Tuning a nanobody against the calcitonin gene-related peptide type 1 receptor

Let's begin with a lysine. It sits on a helix of our target, the calcitonin gene-related peptide type 1 receptor, and our starting nanobody surrounds it with acids and tyrosines. Everything I say about structures and binding comes from computed predictions, with nothing measured.

Here is the target: MAQAEEEGFNQTELGVTRNKIMTAQYECYQKIMQDPIQQGEGLYCNRTWDGWLCWNDVAAGTESMQYCPDYFQDFDPSEKVTKICDQDGNWFRHPYSNRTWTNYTLCNNSTHEKVKVCSNCELKSALDFKTAQ

And the starting nanobody: DVQLVESGGGLVQAGGSLRLSCAASGFTLIFYDLYWGRQAPGKGREWVSGIEMFEDIIYYADSVKGRFTISRDNAKNTLYLQMNNLKPEDTALYYCARALGPAGSSYYWGQGTQVTVSS

This is the structural model for those sequences.
């Protein structure tokens, strides 16, 4: 079997994916620092890096949208990612995790039929689990 | 089509061992943060173990440290949970999960495999 070659190939692909994400994060923080501060009347969600994508300032009550990132081989880059700015000028928080949430569910267009959402769990986010370690 | 399929559950006596498998299809496991969770009857789902996509940083709940081992086989696209020294309180439906996005995101959960530990 060619398992050693497959592992070597997978490590190369991981390195490419890591570099793409790190580059996007760097560019996002540069944009966050350089873009003018909004001074208009009304509420806004502030520009932010969500871990994979950069989001601009948006007015309250806006659903912001951009293409899925090309980091992963099973992502469809023609599909859309959405992030909701609520009426109070806060980024939407997922009701189960109570953390700001970006909707990547359309990026892999087969997953919603095969994966069950836990209807009765109040699960802490994986970040909370990792931090408690 | 993307799937997560758990297997390897069953009935085992306290002190016994089981190895759970989570076969992934339609995506490559190594590109995602992966987790095991469990849910006992009438209780909320809790995290059991996790493995990060880049550094193979591994996490365990305090209740399973030293007894459970998470691993993956990249060639088989399969995540594992080796469970040793099982206790009745480990009785639960065990699920594997893939993150839907960065930390704080929703998760894709499999169907689960039942583990029952009798005294």
């Amino acid at each position: 079997m060619a398992q050693a070659e497959e592992e070597g190939f997978n490590q190369t692909e991981l390195g490419v994916t890591r570099n793409k994400i790190m580059t996007a994060q760097y560019e996002c923080y540069q944009k966050i620092m350089q873009d003018p501060i909004q001074q208009g009347e009304g509420l806004y969600c502030n520009r932010t890096w969500d871990g994979w994508l950069c989001w601009n300032d948006v007015a309250a009550g806006t659903e912001s949208m951009q293409y899925c990132p090309d980091y992963f081989q099973d992502f469809d880059p023609s599909e859309k990612v959405t992030k909701i700015c609520d009426q109070d000028g806060n980024w939407f928080r997922h009701p189960y995790s109570n953390r700001t949430w970006t909707n990547y569910t359309l990026c892999n267009n087969s997953t919603h039929e095969k994966v069950k959402v836990c209807s009765n769990c109040e699960l802490k986010s994986a970040l909370d689990f990792k931090t408690a370690q | 089509d993307v799937q997560l399929v758990e297997s390897g559950g069953g009935l085992v006596q306290a002190g016994g061992s089981l190895r759970l498998s989570c076969a992934a299809s339609g995506f490559t496991l190594i590109f995602y943060d992966l987790y095991w969770g469990r849910q006992a009857p009438g209780k909320g789902r809790e995290w059991v173990s996790g493995i990060e996509m880049f550094e193979d940083i591994i996490y365990y709940a305090d209740s399973v440290k030293g007894r459970f081992t998470i691993s993956r086989d990249n060639a088989k696209n399969t995540l594992y949970l080796q469970m040793n020294n099982l206790k009745p309180e480990d009785t639960a439906l065990y699920y594997c999960a893939r993150a839907l996005g960065p930390a704080g995101s929703s998760y894709y959960w499999g169907q689960g495999t039942q583990v029952t530990v009798s005294s």

Numbering runs sequentially along each chain, without an antibody scheme. That lysine is receptor Lys130. Elsewhere, the nanobody's CDR1 and CDR2 loops lie against the receptor helix bearing Leu14 and Arg18, while CDR3 reaches the receptor's Trp52, His94 and Trp101. Each round makes one or more swaps in the best nanobody so far, which I call the baseline.

Round 1. We start with R98I in CDR3, where the arginine only grazes receptor Asn108 and Thr111. Predicted affinity holds about level, and we keep the starting design. Isoleucine finds no lasting partner, and small contact gains and losses elsewhere may cancel. At this stage the arginine seems to contribute little.

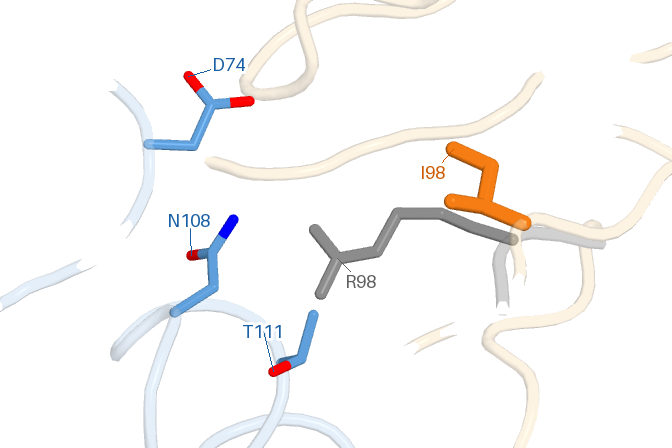
R98I, with the old side chain in gray, the new one in orange, and receptor Asp74, Asn108 and Thr111 in blue. These views use one predicted model apiece and draw its polar contacts as dashes; only those that persist from model to model count as bonds in the text.

Round 2. Y107P replaces a CDR3 tyrosine that rests against receptor Ala126 and hydrogen-bonds to its backbone. The modelled interaction gets weaker. No reliable pose emerges, but proline cannot donate that hydrogen bond and restricts the loop's backbone, and either could matter.

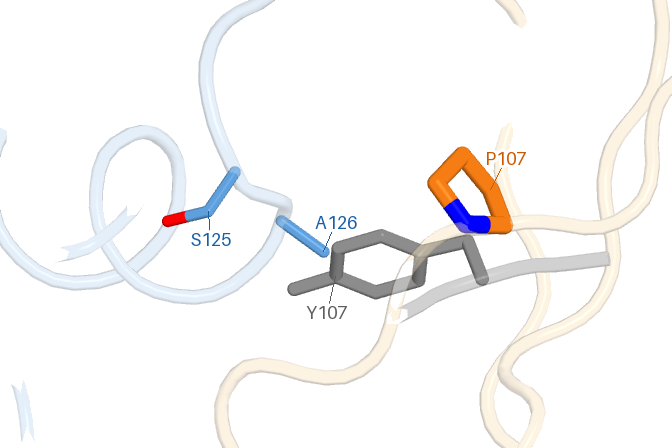
Y107P beside receptor Ser125 and Ala126.

Round 3. Now a pair, D33Y and S106E. In CDR1, Asp33 forms a salt bridge with receptor Lys130; in CDR3, Ser106 hydrogen-bonds to receptor His94 and Trp101. Computed binding goes down. The new contacts are uncertain. Losing the salt bridge is a plausible cost, though I can't separate it from the longer side chain at 106.

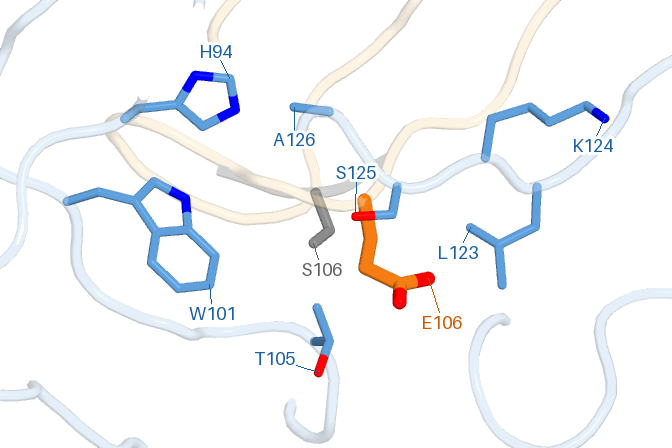
S106E with nearby receptor residues, including His94, Trp101 and Thr105.

Round 4. Over in CDR2, Y59S changes a tyrosine lying against receptor Phe129, Lys130 and Gln133. Predicted affinity falls. The variant can't be placed with confidence, but serine is probably too short to cover the surface that the ring covers.

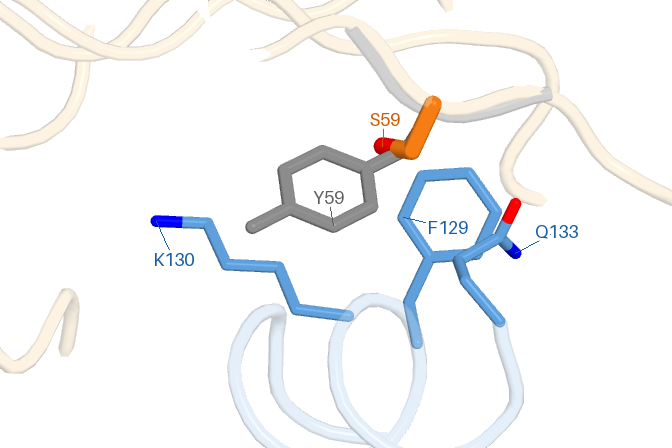
Y59S laid onto the earlier design's pose, with receptor Phe129, Lys130 and Gln133.

Round 5. P102I takes us to the CDR3 proline nestled among receptor Asp50, Gly51, Trp52 and Tyr104. The result is a weaker modelled interaction, with no dependable pose. Isoleucine is also nonpolar, so I suspect that proline's compact shape, or its hold on the backbone, is what counts.

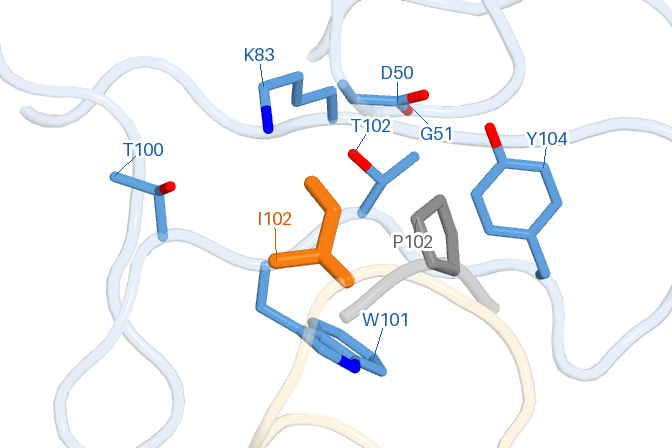
P102I superimposed on the earlier design's pose, near receptor Asp50, Gly51 and Tyr104.

Round 6. S106D, on its own, changes the serine that touches receptor His94 and hydrogen-bonds to it and to Trp101. Computed binding goes up, and this becomes the baseline. Aspartate keeps the packing and hydrogen bond with His94, although the bond to Trp101 drops out. Perhaps a charged carboxylate is a better partner for the histidine than a hydroxyl is.

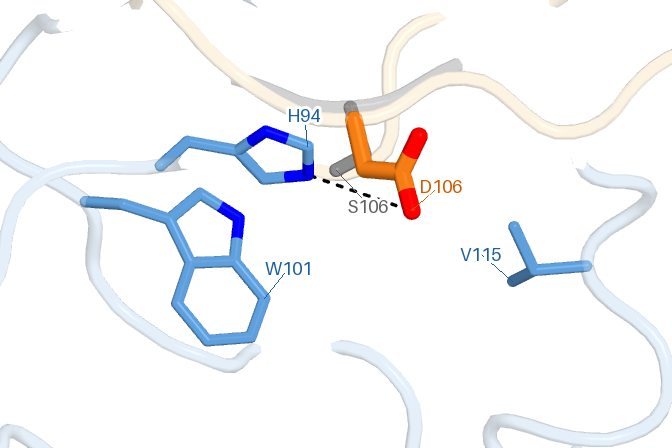
S106D alongside receptor His94, Trp101 and Val115.

Round 7. In CDR1, T28K replaces a threonine that just brushes receptor Asp74. Predicted affinity is essentially unchanged, so the threonine stays. The lysine does form a salt bridge with receptor Glu13, but the cost of ordering a flexible side chain and stripping water from the charges may offset it.

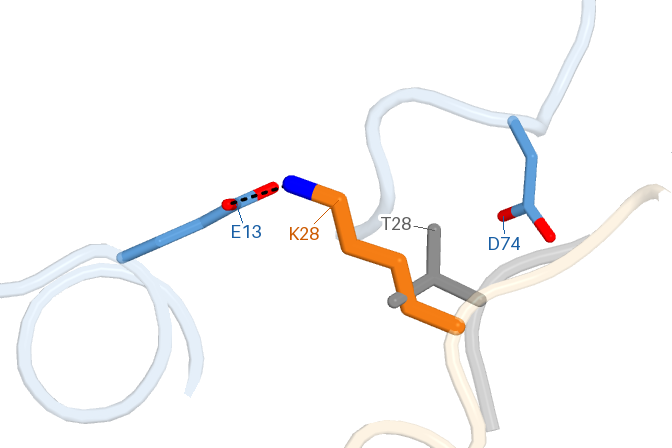
T28K with receptor Glu13 and Asp74.

Round 8. Next come F54Y and D106L. Phe54 in CDR2 leans on receptor Leu14 and Arg18, and Asp106 hydrogen-bonds to receptor His94. Together they weaken the modelled interaction, and the geometry is unresolved. Leucine's side chain cannot hydrogen-bond, while tyrosine may push a hydroxyl into a nonpolar contact; either could be responsible.

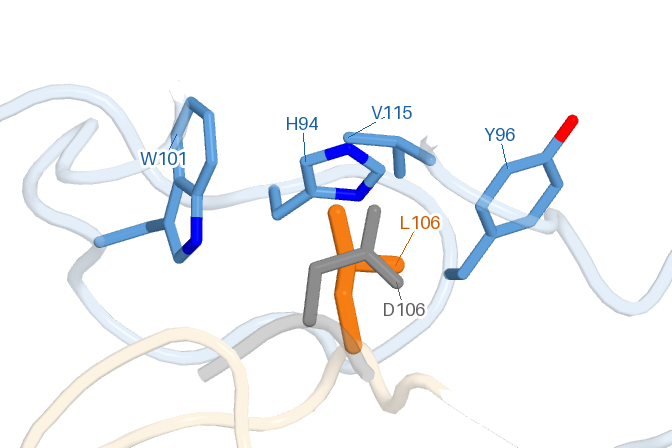
D106L among receptor His94, Tyr96, Trp101 and Val115.

Round 9. D33G and E52H change the acids in CDR1 and CDR2 that form salt bridges with receptor Lys130. Predicted affinity falls sharply. We have no trustworthy structure, but the likely reading is that the lysine is left without its countercharges. Glycine may also loosen CDR1.

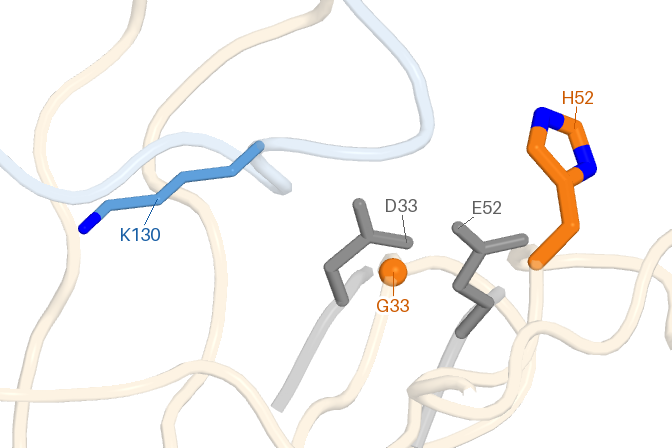
E52H and D33G around receptor Lys130.

Round 10. Within CDR3 we try P102T and Y108W. The proline sits against the receptor patch around Trp52 and Tyr104, and the tyrosine against receptor Lys114. Computed binding goes down a long way, leaving no convincing pose. That fits a need for proline at 102, although the bulkier tryptophan could add a penalty of its own.

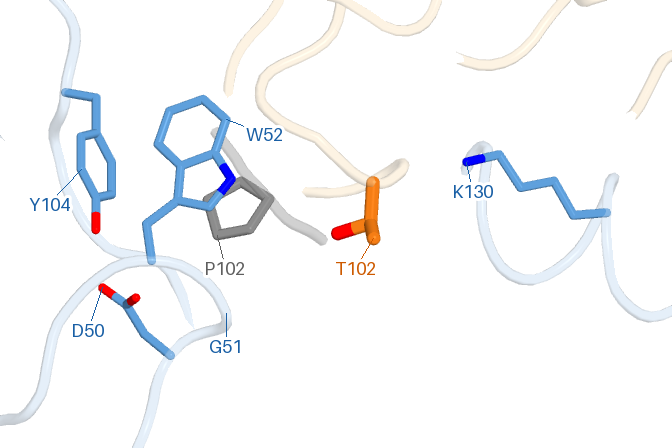
P102T placed on the earlier design's pose, with receptor Asp50, Gly51, Trp52 and Tyr104.

Round 11. T28Y and D106F put aromatic rings in place of the threonine skimming receptor Asp74 and the aspartate bonded to receptor His94. The modelled interaction gets weaker, and where the rings settle is unclear. Since position 28 tolerates lysine, I lean toward the lost polar contact at 106 as the cause, but tyrosine may behave differently.

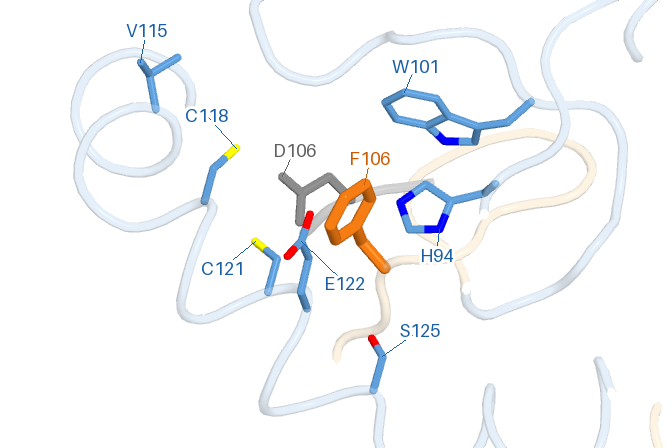
D106F with receptor residues including His94, Trp101 and Val115.

Round 12. A103D changes a CDR3 alanine that has only glancing contact with receptor Thr100. Predicted affinity rises substantially, giving us a new baseline. Asp103 lies against receptor Trp101 and hydrogen-bonds to the backbone of Thr102, while the nanobody's Asp106 stops packing against His94. A short carboxylate is well suited to accepting a bond from a backbone amide, so it probably fastens the loop to this receptor strand.

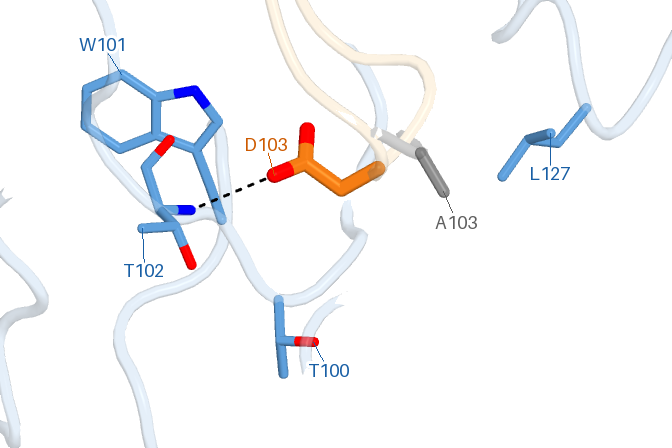
A103D next to receptor Thr100, Trp101 and Thr102.

Round 13. Now two glycines, with G26H and G101S. Gly26 in CDR1 lightly touches receptor Asp74, as Gly101 in CDR3 does receptor Trp52 and Tyr104. Here computed binding goes down. The histidine finds no stable partner and the serine makes only faint contacts. Elsewhere, the nanobody's Met53 and Gly104 gain contacts while Val2, Phe27 and Phe31 lose some, so the contacts offer no clear explanation.

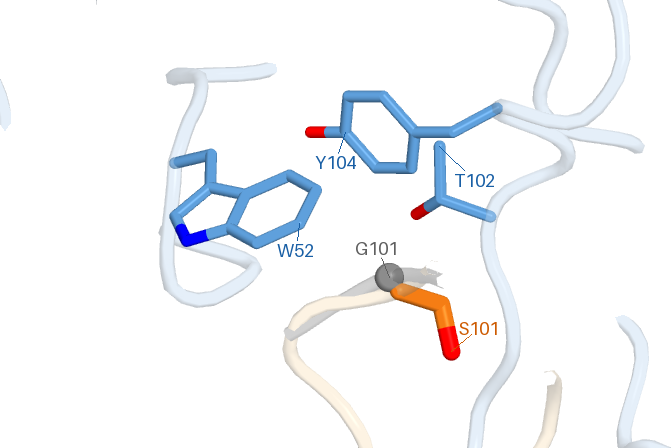
G101S near receptor Trp52, Thr102 and Tyr104.

Round 14. This pair is Y32F and D106F. Tyr32 in CDR1 contacts receptor Phe72 and hydrogen-bonds to Asp74; Asp106 by now rests on receptor Trp101 and hydrogen-bonds to it. Predicted affinity falls. Phe32 meets receptor Trp52 and Phe72, Phe106 meets receptor His94, Tyr96, Trp101 and Val117, and the nanobody's Ser105 loses its packing with His94. Apparently the new nonpolar contacts don't repay the lost hydrogen bonds, though neither swap is isolated.

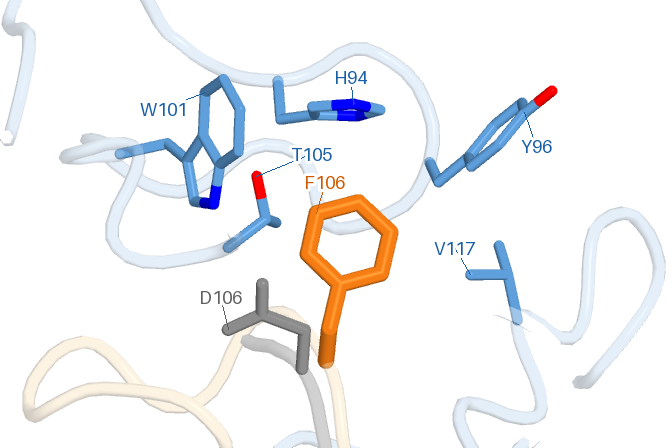
D106F amid receptor His94, Tyr96, Trp101 and Val117.

Round 15. Y32R and Y35I replace the tyrosine bonded to receptor Asp74 and another that touches receptor Ala126 and hydrogen-bonds to Lys130. The modelled interaction gets stronger, and both swaps join the baseline. Arg32 forms a salt bridge with Asp74 and a hydrogen bond with receptor Asn108, while Ile35 has no persistent contact. Among other gains and losses, the nanobody's Met53 settles against receptor Trp52 and Phe72. The charge pair is an attractive explanation, but the credit belongs to the swaps jointly.

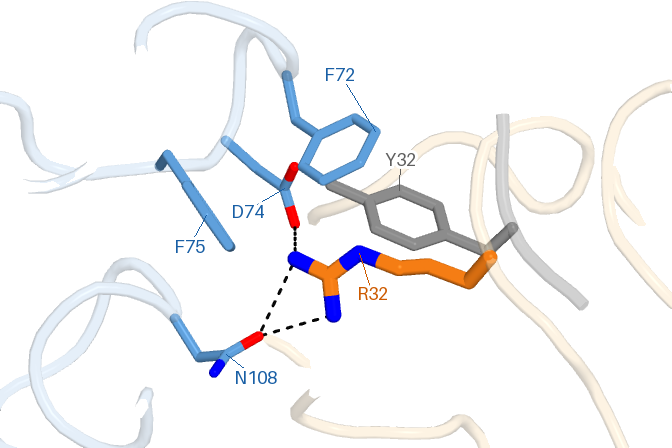
Y32R with receptor Phe72, Asp74, Phe75 and Asn108.

Round 16. G101Y and P102V alter neighbors in CDR3: the glycine at the edge of receptor Trp52 and Tyr104, and the proline seated against them. Computed binding goes down steeply, with no credible pose to inspect. Every variant lacking this proline has lost ground, which suggests that the loop's shape matters, and a large ring at 101 may crowd it further.

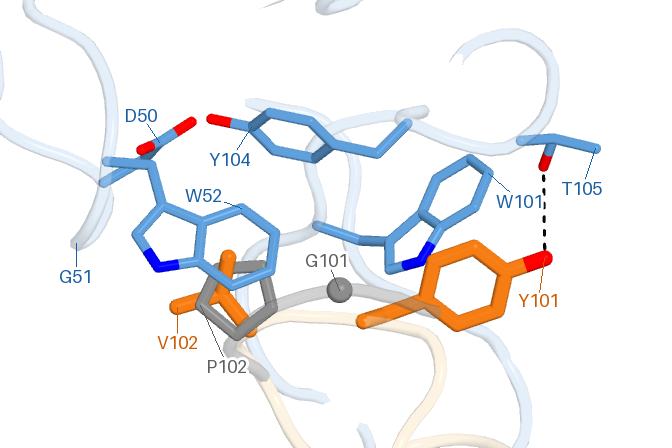
P102V and G101Y by receptor Asp50, Gly51, Trp52 and Tyr104.

Round 17. S105F changes a CDR3 serine that touches receptor His94 and hydrogen-bonds to Ser97. Predicted affinity falls, so the baseline stands. The ring lies against receptor His94, Ser97 and Trp101, but the hydrogen bond is gone, and the nanobody's Met53 and Leu100 lose contact with receptor Phe72 and Val115 respectively. A new bond from Arg98 to receptor Asn108 seems not to compensate.

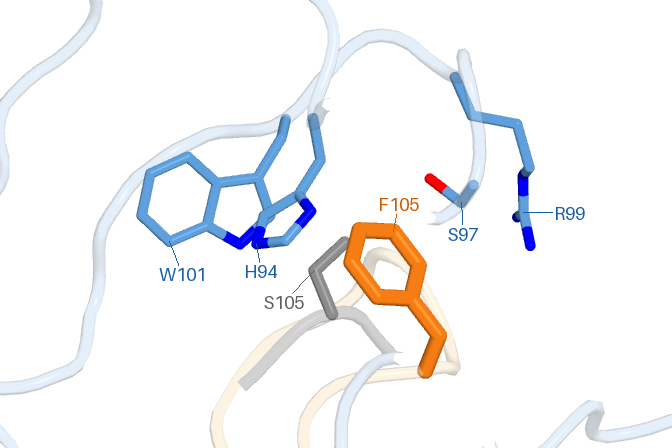
S105F beside receptor His94, Ser97, Arg99 and Trp101.

That leaves the design from round 15 as our best. It carries Y32R, Y35I, A103D and S106D, its modelled interface is confident, and its predicted affinity is far above that of the start.

Here is its sequence: DVQLVESGGGLVQAGGSLRLSCAASGFTLIFRDLIWGRQAPGKGREWVSGIEMFEDIIYYADSVKGRFTISRDNAKNTLYLQMNNLKPEDTALYYCARALGPDGSDYYWGQGTQVTVSS

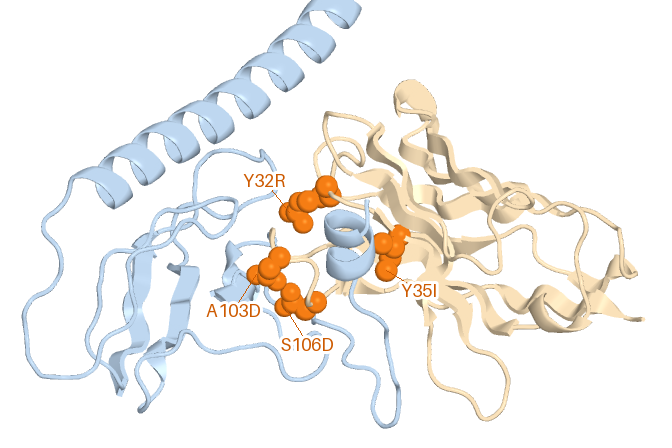
The whole final complex, with the receptor in pale blue, the nanobody in pale orange and the side chains that differ from the start as orange spheres.

So what does this receptor want? Around its His94, Ser97, Trp101 and Thr102, the predictions favor short, hydrogen-bonding side chains in CDR3: aspartate at 103, the largest gain, with serine at 105 and aspartate at 106. They favor proline at 102, against receptor Trp52 and Tyr104. They also favor matched charges, with Asp33 facing receptor Lys130, Glu52 retained, and Arg32 facing receptor Asp74, though that evidence comes from paired swaps. Arg98, dispensable at first, ends up bridging to receptor Asp74 and Glu113.

Aromatic rings cover the receptor's helices in the model: the nanobody's Phe31 and Phe54 lie on Leu14, and its Trp47 and Tyr59 on Phe129. The predictions favor keeping Tyr59, and Tyr107 over proline. They argue against removing the acids near receptor Lys130, replacing the nanobody's Gly101 and Pro102 pair, or putting bulky nonpolar groups at 105 or 106, even when those groups touch more of the receptor.